A tryptophan, set beside a phenylalanine in a largely hydrophobic stretch of helix, is the most distinctive residue of the site considered here. It belongs to a bacterial DUF6922 domain-containing protein, and the sequence used may be a single domain of that protein. The binder is a nanobody (VHH) of 124 residues.

Target sequence: MRKLPYFLEKYFWDVDFPGIDKKTYSAFIIERILEFGDKKSIRWMMNSFNLDEIKEVIIASRILSKKSANFWQIIFKIERDNILCFRKPSLQKQKMIWKY

Starting nanobody sequence: QVQLVESVGGLVQPGDSLRLSCAASGPTFDDYIMAWFRQVPGKEREFVSHIFTERFAEYADSVEGRFTISRDSAKRTVYLQMNTLAPEDTAAYYCAARDFDILLRTTESDYDSWGQGTLVTVSS

Predicted starting complex, target first:
């Protein structure tokens, strides 16, 4: 169980950073880095978590911006229909289309 | 921005293996997403594989399980190991690179650096 490296602190402005445990808060950490991370932080994320863990966060996040979701969808080659951020429903017609 | 030079391809038999390499020159190899594309004359260039880190690669469905992309930062080289080659794999193979920071900050998905291409022929 590892403490987070200090260069990540800037992405966790709203919590007690020294108290963040990598194992317990993995989805939270991944989501923040996906949205806000620079190259160094992203490389750390890729080396620190399983690919499947990261993909699951991309797919299931309710808070990733559409720009970030699009970038990671391209990198991970994830089907757009699987990503919750792109499926934010507002119209009945769109719901019916997505069932396919 | 980065100059890319592919290894010499070749003529091989169906079922053979071949490894392509692509040497990159320039100061920021680790900052690039590296990729392989291929093109049959008269057709559109098609995606084969890309690699972000040594641990993170994606493949076109047509080559998954047969081809492996890898990179060596010390040698500034990306590789494509092509196993179980079939006549359908005959194409010019291109190494490509795109700057991670540009992709991250824009919606542009274009690769900005391309090799000259190398011909792989799998006899029929």
């Amino acid at each position: 169980m590892r403490k987070l490296p200090y260069f990540l602190e800037k992405y966790f402005w709203d919590v007690d950073f020294p108290g963040i445990d990598k194992k317990t808060y993995s989805a939270f950490i991944i989501e923040r880095i996906l949205e806000f991370g620079d190259k160094k932080s992203i490389r750390w994320m890729m080396n620190s978590f399983n690919l499947d863990e990261i993909k699951e966060v991309i797919i299931a996040s309710r808070i990733l911006s559409k720009k970030s979701a699009n970038f990671w969808q391209i990198i991970f080659k994830i089907e757009r229909d699987n990503i919750l951020c792109f499926r934010k429903p507002s119209l009945q017609k769109q719901k019916m289309i997505w069932k396919y | 921005q980065v100059q890319l030079v592919e290894s010499v391809g070749g003529l091989v038999q169906p079922g053979d293996s071949l490894r392509l390499s692509c040497a990159a020159s320039g100061p920021t190899f680790d900052d690039y997403i590296m990729a392989w594309f291929r093109q049959v004359p008269g057709k559109e260039r098609e995606f084969v594989s890309h690699i972000f880190t040594e641990r993170f690669a994606e493949y076109a469905d047509s080559v998954e399980g047969r081809f492996t992309i890898s990179r060596d930062s010390a040698k500034r080289t990306v590789y494509l190991q092509m196993n179980t080659l079939a006549p359908e794999d005959t194409a010019a193979y291109y190494c490509a690179a795109r700057d991670f920071d540009i992709l991250l900050r824009t919606t542009e998905s274009d690769y900005d650096s391309w090799g000259q291409g190398t011909l792989v022929t799998v006899s029929s």

Residues are numbered sequentially along each chain, without an antibody numbering scheme. All structures and binding effects described here are computed estimates that still need experimental confirmation. Each design mutates the best nanobody so far, called the reference, and is compared with it.

## Design 1: F56Y and L104T

The first design combines F56Y in CDR2 with L104T in CDR3. The starting nanobody has no reliable modelled pose, so neither original residue has contacts to describe. With both mutations on the binder, predicted binding is up by a large margin, and this design becomes the reference.

Y56 now rests against target L51, I75 and F76, a hydrophobic patch that plausibly suits an aromatic ring, while T104 forms a backbone hydrogen bond with target K67. This comparison cannot divide the credit between the two mutations.

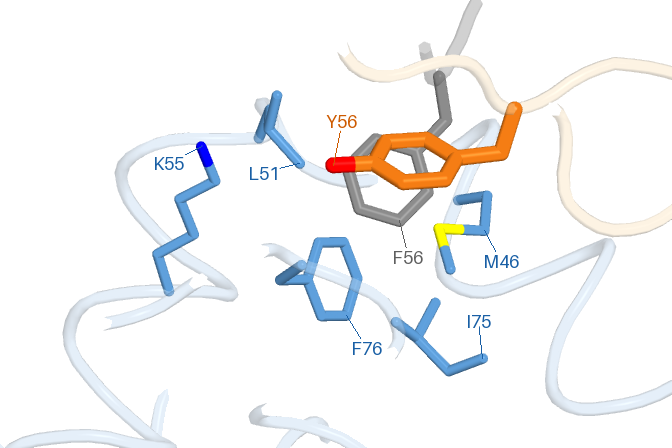
F56Y near target L51, I75 and F76, with the old side chain in gray, the new one in orange and target residues in blue. Throughout, dashed lines are the polar contacts of just the one model drawn; only those that persist from model to model count as bonds in the text.

## Design 2: T107I

T107I replaces a CDR3 threonine that lies against target I74. The mutant looks like an improvement in predicted binding, and it is carried forward.

I107 keeps the contact with I74 and also reaches target F71. Elsewhere, binder Y56 gains target M46 and binder I102 gains target D38. Isoleucine is branched like threonine but larger and wholly nonpolar, so it probably covers this hydrophobic helix face more fully.

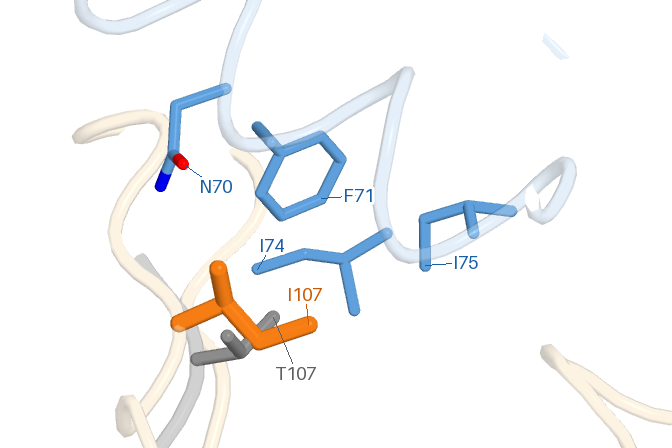
T107I beside target F71, I74 and I75.

## Design 3: Y56F and I107T

Y56F and I107T restore two starting residues. In the reference, Y56 contacts target M46, L51, I75 and F76, and I107 contacts F71 and I74. When binding of this variant is modelled, the result is a loss, and the reference stands.

F56 exchanges target I75 for I54, and T107 touches only F71. Poorer packing at 107 would agree with the previous design, although position 56 may also contribute. This variant differs from the start only by L104T yet has a defined pose, which suggests that T104 helps settle the binder.

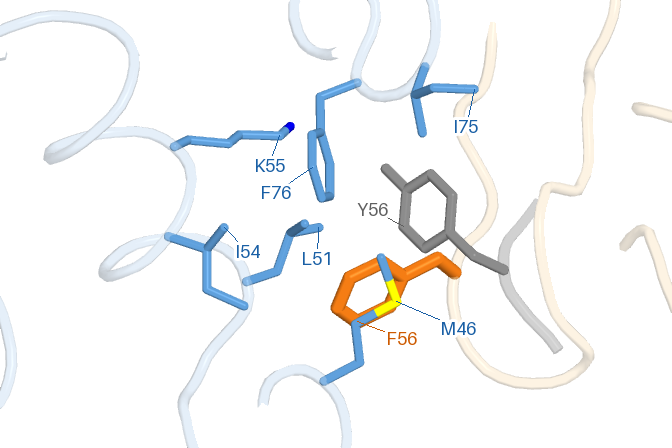
Y56F among target M46, L51, I54, I75 and F76.

## Design 4: T28D

T28D introduces a negative charge in CDR1, where the threonine has no consistent contact with the target. Predicted binding is flat against the reference, and the mutation is not kept.

D28 likewise finds no partner, so the position probably lies too far from the interface for its charge to matter.

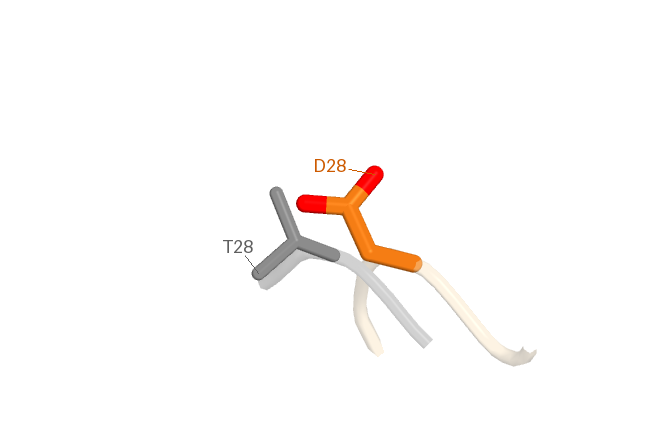
T28D, with no target residue close enough to be drawn.

## Design 5: R98A

R98A truncates an arginine at the base of CDR3 that only grazes target I74. The mutant looks like a large step backward in predicted binding and is discarded.

A98 has no lasting target contact, and the nanobody adopts a different pose. So slight a lost contact does not explain the result. R98 may instead support the shape of CDR3, and with it the placement of other residues.

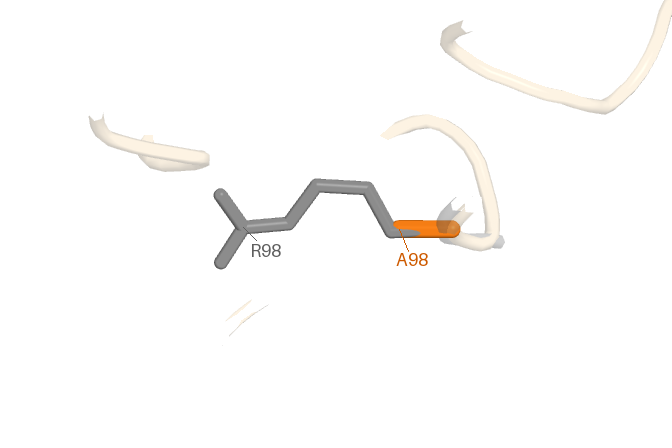
R98A, with the old binder laid onto the new pose and no target residue close enough to be drawn.

## Design 6: I102V

I102V shortens a CDR3 side chain that sits against target D38 and K39. For this variant, the computed result is parity with the reference, so isoleucine stays.

V102 retains both contacts, and binder L103 also comes to touch D38. The extra carbon of isoleucine appears to add little along this charged part of the site.

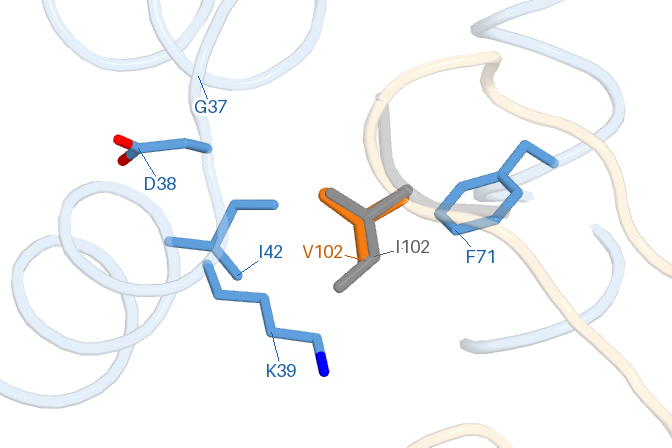
I102V next to target D38 and K39.

## Design 7: R105F and I107V

R105F and I107V both alter CDR3. R105 hydrogen-bonds to the backbone of target I33, L34 and G37 and lies against S68 and F71, while I107 covers F71 and I74. With this pair on the binder, predicted binding is sharply down, and neither mutation is retained.

The variant cannot be placed on the target with confidence. Backbone carbonyls near the end of a helix are good acceptors for arginine, and phenylalanine cannot donate hydrogen bonds to them. That is a likely cause, though the smaller V107 may share the responsibility.

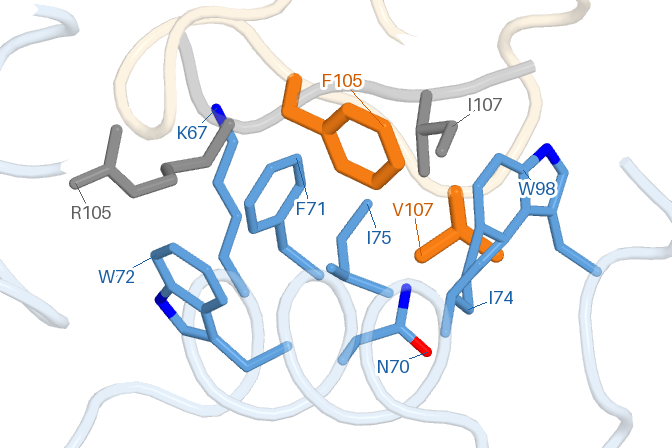
R105F and I107V, shown with target K67, F71, W72, I74 and I75.

## Design 8: R55L

R55L replaces a CDR2 arginine that hydrogen-bonds to target N47. In the prediction, the mutant looks like an improvement, and it becomes the reference.

L55 settles against target I42 and R43. Binder E54 gains a salt bridge with target K39, and binder L103 contacts target D38, while binder E58 loses its salt bridge with target K55 and its contact with F76. Leucine probably helps by offering nonpolar surface to I42 and by removing a positive charge near K39 and R43.

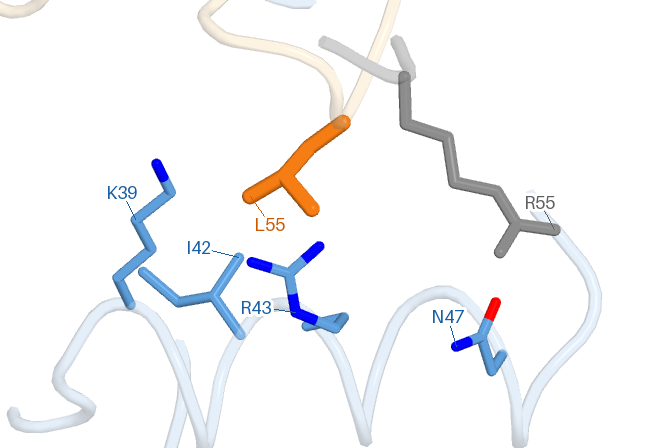
R55L near target K39, I42, R43 and N47.

## Design 9: R105T

R105T changes only the arginine that bonds to the backbone of target I33, L34 and G37 and rests on S68 and F71. Binding is modelled again, and the result is a large loss relative to the reference, which keeps its arginine.

No dependable pose remains. Threonine can donate a hydrogen bond, but it is probably too short to reach these backbone groups and cannot reproduce the spread of donors on arginine. A mutation at 105 is therefore enough by itself to undo the modelled interface.

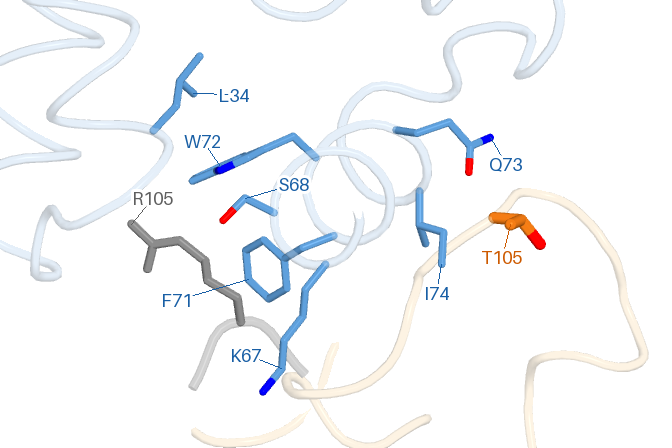
R105T near target L34, S68 and F71, with the variant laid onto the earlier design's pose.

## Design 10: L55F

L55F enlarges the CDR2 residue that lies on target I42 and R43. Expected binding is level with the reference, and leucine is retained.

F55 keeps those partners and extends to target K39 and M46. The position seems to accept either hydrophobic side chain, and the wider contact brings no evident benefit.

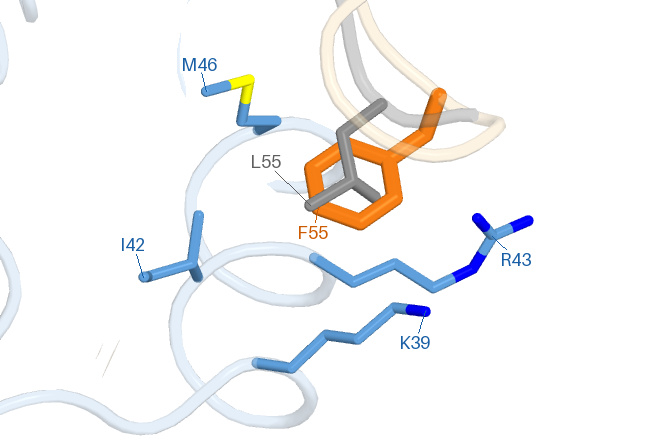
F55, introduced by L55F, beside target K39, I42, R43 and M46.

## Design 11: E54Q

E54Q neutralizes a CDR2 glutamate that forms salt bridges with target K39 and R43. The mutant looks like a wash in predicted binding and is not adopted.

Q54 merely brushes K39. The salt bridges may be worth little overall, as is common at protein surfaces, where charged groups pair almost as favorably with water.

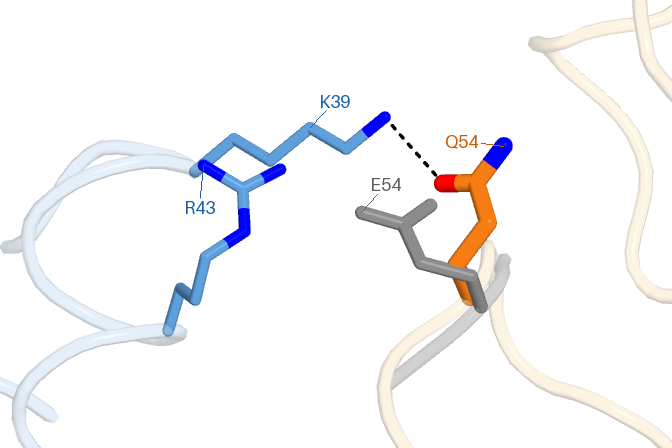
E54Q near target K39 and R43.

## Design 12: E58Y and I102E

This design pairs E58Y in CDR2 with I102E in CDR3. In the reference, E58 lies against target K77 and I102 against target K39. The computed result for the variant is a large loss, and both mutations are dropped.

The model gives no trustworthy pose from which to read new contacts. Tyrosine removes a negative charge near target lysines, while glutamate at 102 brings one close to target D38. Either could be unfavorable, and this design does not separate them.

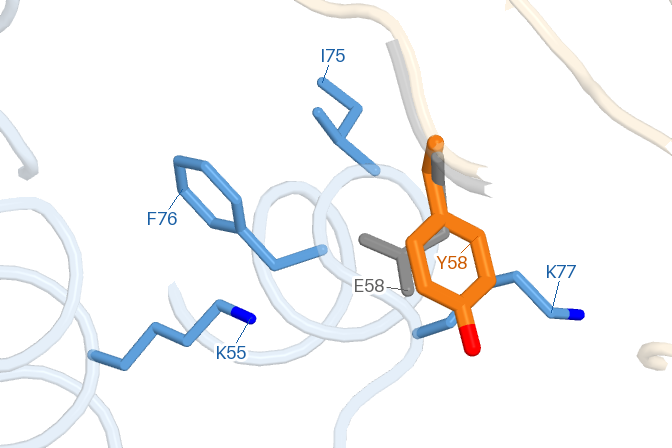
E58Y near target K55, F76 and K77, with the variant laid onto the earlier design's pose.

## Design 13: T53D

T53D places an acid in CDR2, where threonine touches target K39. Predicted binding is flat relative to the reference, so T53 remains.

D53 keeps the contact and forms a salt bridge with K39, but binder E54 loses its own bridge to that lysine. One ion pair apparently substitutes for the other.

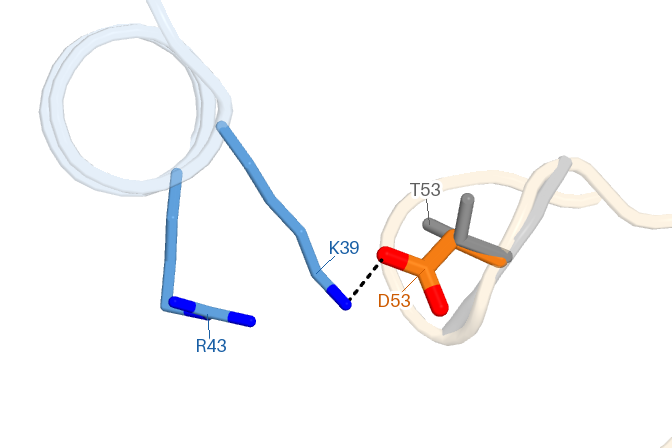
T53D beside target K39 and R43.

## Design 14: L103V

L103V shortens a CDR3 leucine that rests against target D38. By the prediction, this mutant is a major step backward, and it is set aside.

The nanobody no longer has a well-defined pose, which the modest contact with D38 hardly explains. Valine branches closer to the backbone than leucine and may disturb the loop that presents T104 and R105.

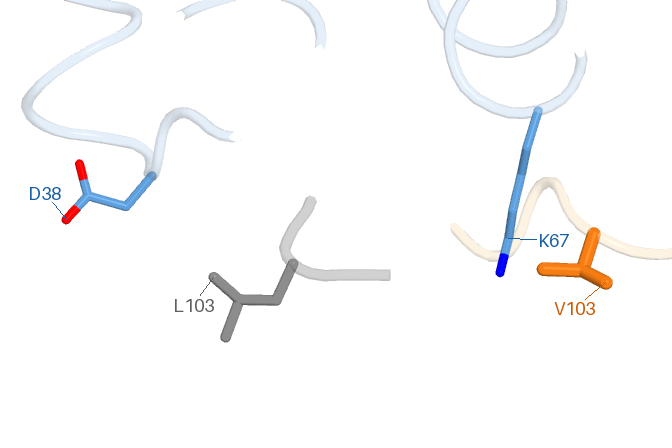
L103V near target D38 and K67, with the variant laid onto the earlier design's pose.

## Design 15: H50I and F52L

H50I and F52L replace two ring side chains in CDR2. H50 hydrogen-bonds to the backbone of target I75 and contacts I75 and K77, while F52 lies against F71, W72 and I75. Modelled binding of the variant falls far below that of the reference, which is unchanged.

I50 makes no persistent contact, and L52 retains only I75. Binder I102 gains target I42 and F71, and binder E54 loses its salt bridge with target K39. The missing hydrogen bond and the missing aromatic packing are both plausible causes, but neither is tested alone.

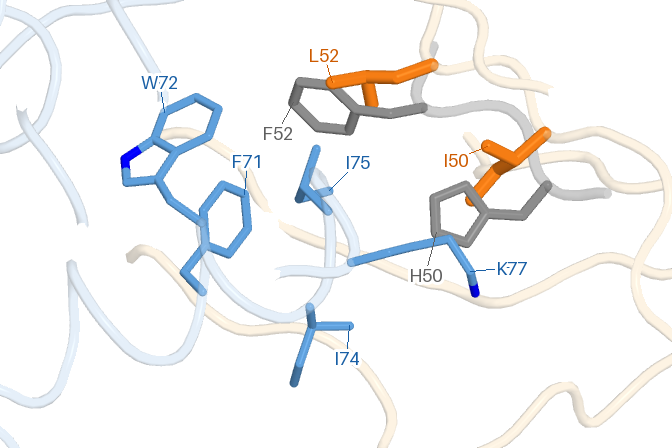
H50I and F52L near target F71, W72, I75 and K77.

## Design 16: R105Y

R105Y puts tyrosine in place of the arginine that engages the backbone of target I33, L34 and G37 and the side of S68 and F71. With this mutation on the binder, predicted binding is far down against the reference, and arginine is kept.

The pose again becomes uncertain. Tyrosine offers both bulk and a hydroxyl, yet fares poorly, as threonine and the phenylalanine-containing design do. The site most likely needs arginine's combination of reach, positive charge and hydrogen-bond donors.

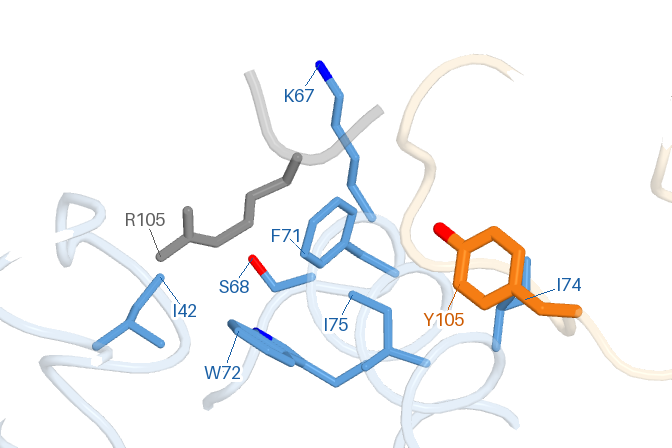
R105Y near target S68, F71 and W72, with the variant laid onto the earlier design's pose.

## What the predictions favor

The best nanobody overall is design 8, which carries R55L, F56Y, L104T and T107I. It is predicted to bind far better than the starting sequence, with a confidently modelled interface.

Final nanobody sequence: QVQLVESVGGLVQPGDSLRLSCAASGPTFDDYIMAWFRQVPGKEREFVSHIFTELYAEYADSVEGRFTISRDSAKRTVYLQMNTLAPEDTAAYYCAARDFDILTRTIESDYDSWGQGTLVTVSS

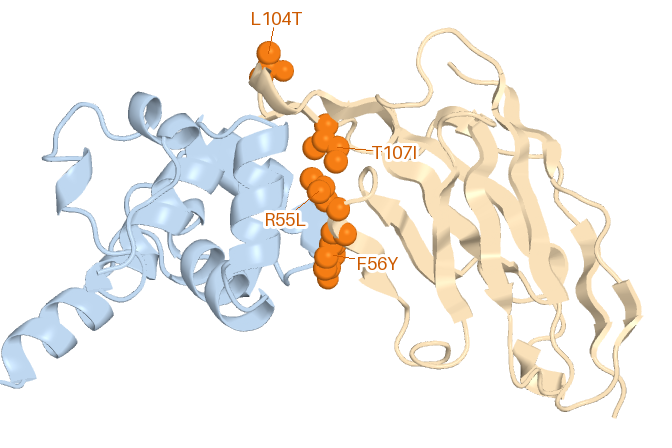
The final complex, with the target in pale blue, the binder in pale orange and the side chains that differ from the start as orange spheres.

The predictions favor an interface carried by CDR2 and CDR3, with arginine at binder position 105 bonded to the backbone of target I33, L34 and G37. Around it they favor hydrophobic coverage of the target's helices: isoleucine at 107 on F71 and I74, leucine or phenylalanine at 55 on I42, and tyrosine at 56 on M46, L51, I75 and F76. H50 and F52 are best kept together, as a hydrogen-bond donor and an aromatic partner for the helix bearing W72 and I75. R98, L103 and T104 are also worth preserving, possibly because they shape CDR3.

Changing the charge at binder positions 28, 53 or 54 offers no predicted gain, and position 102 accepts either isoleucine or valine. The changes to avoid are replacing R105, shortening R98 or L103, returning to threonine at 107 or arginine at 55, and introducing either the H50I and F52L pair or the E58Y and I102E pair.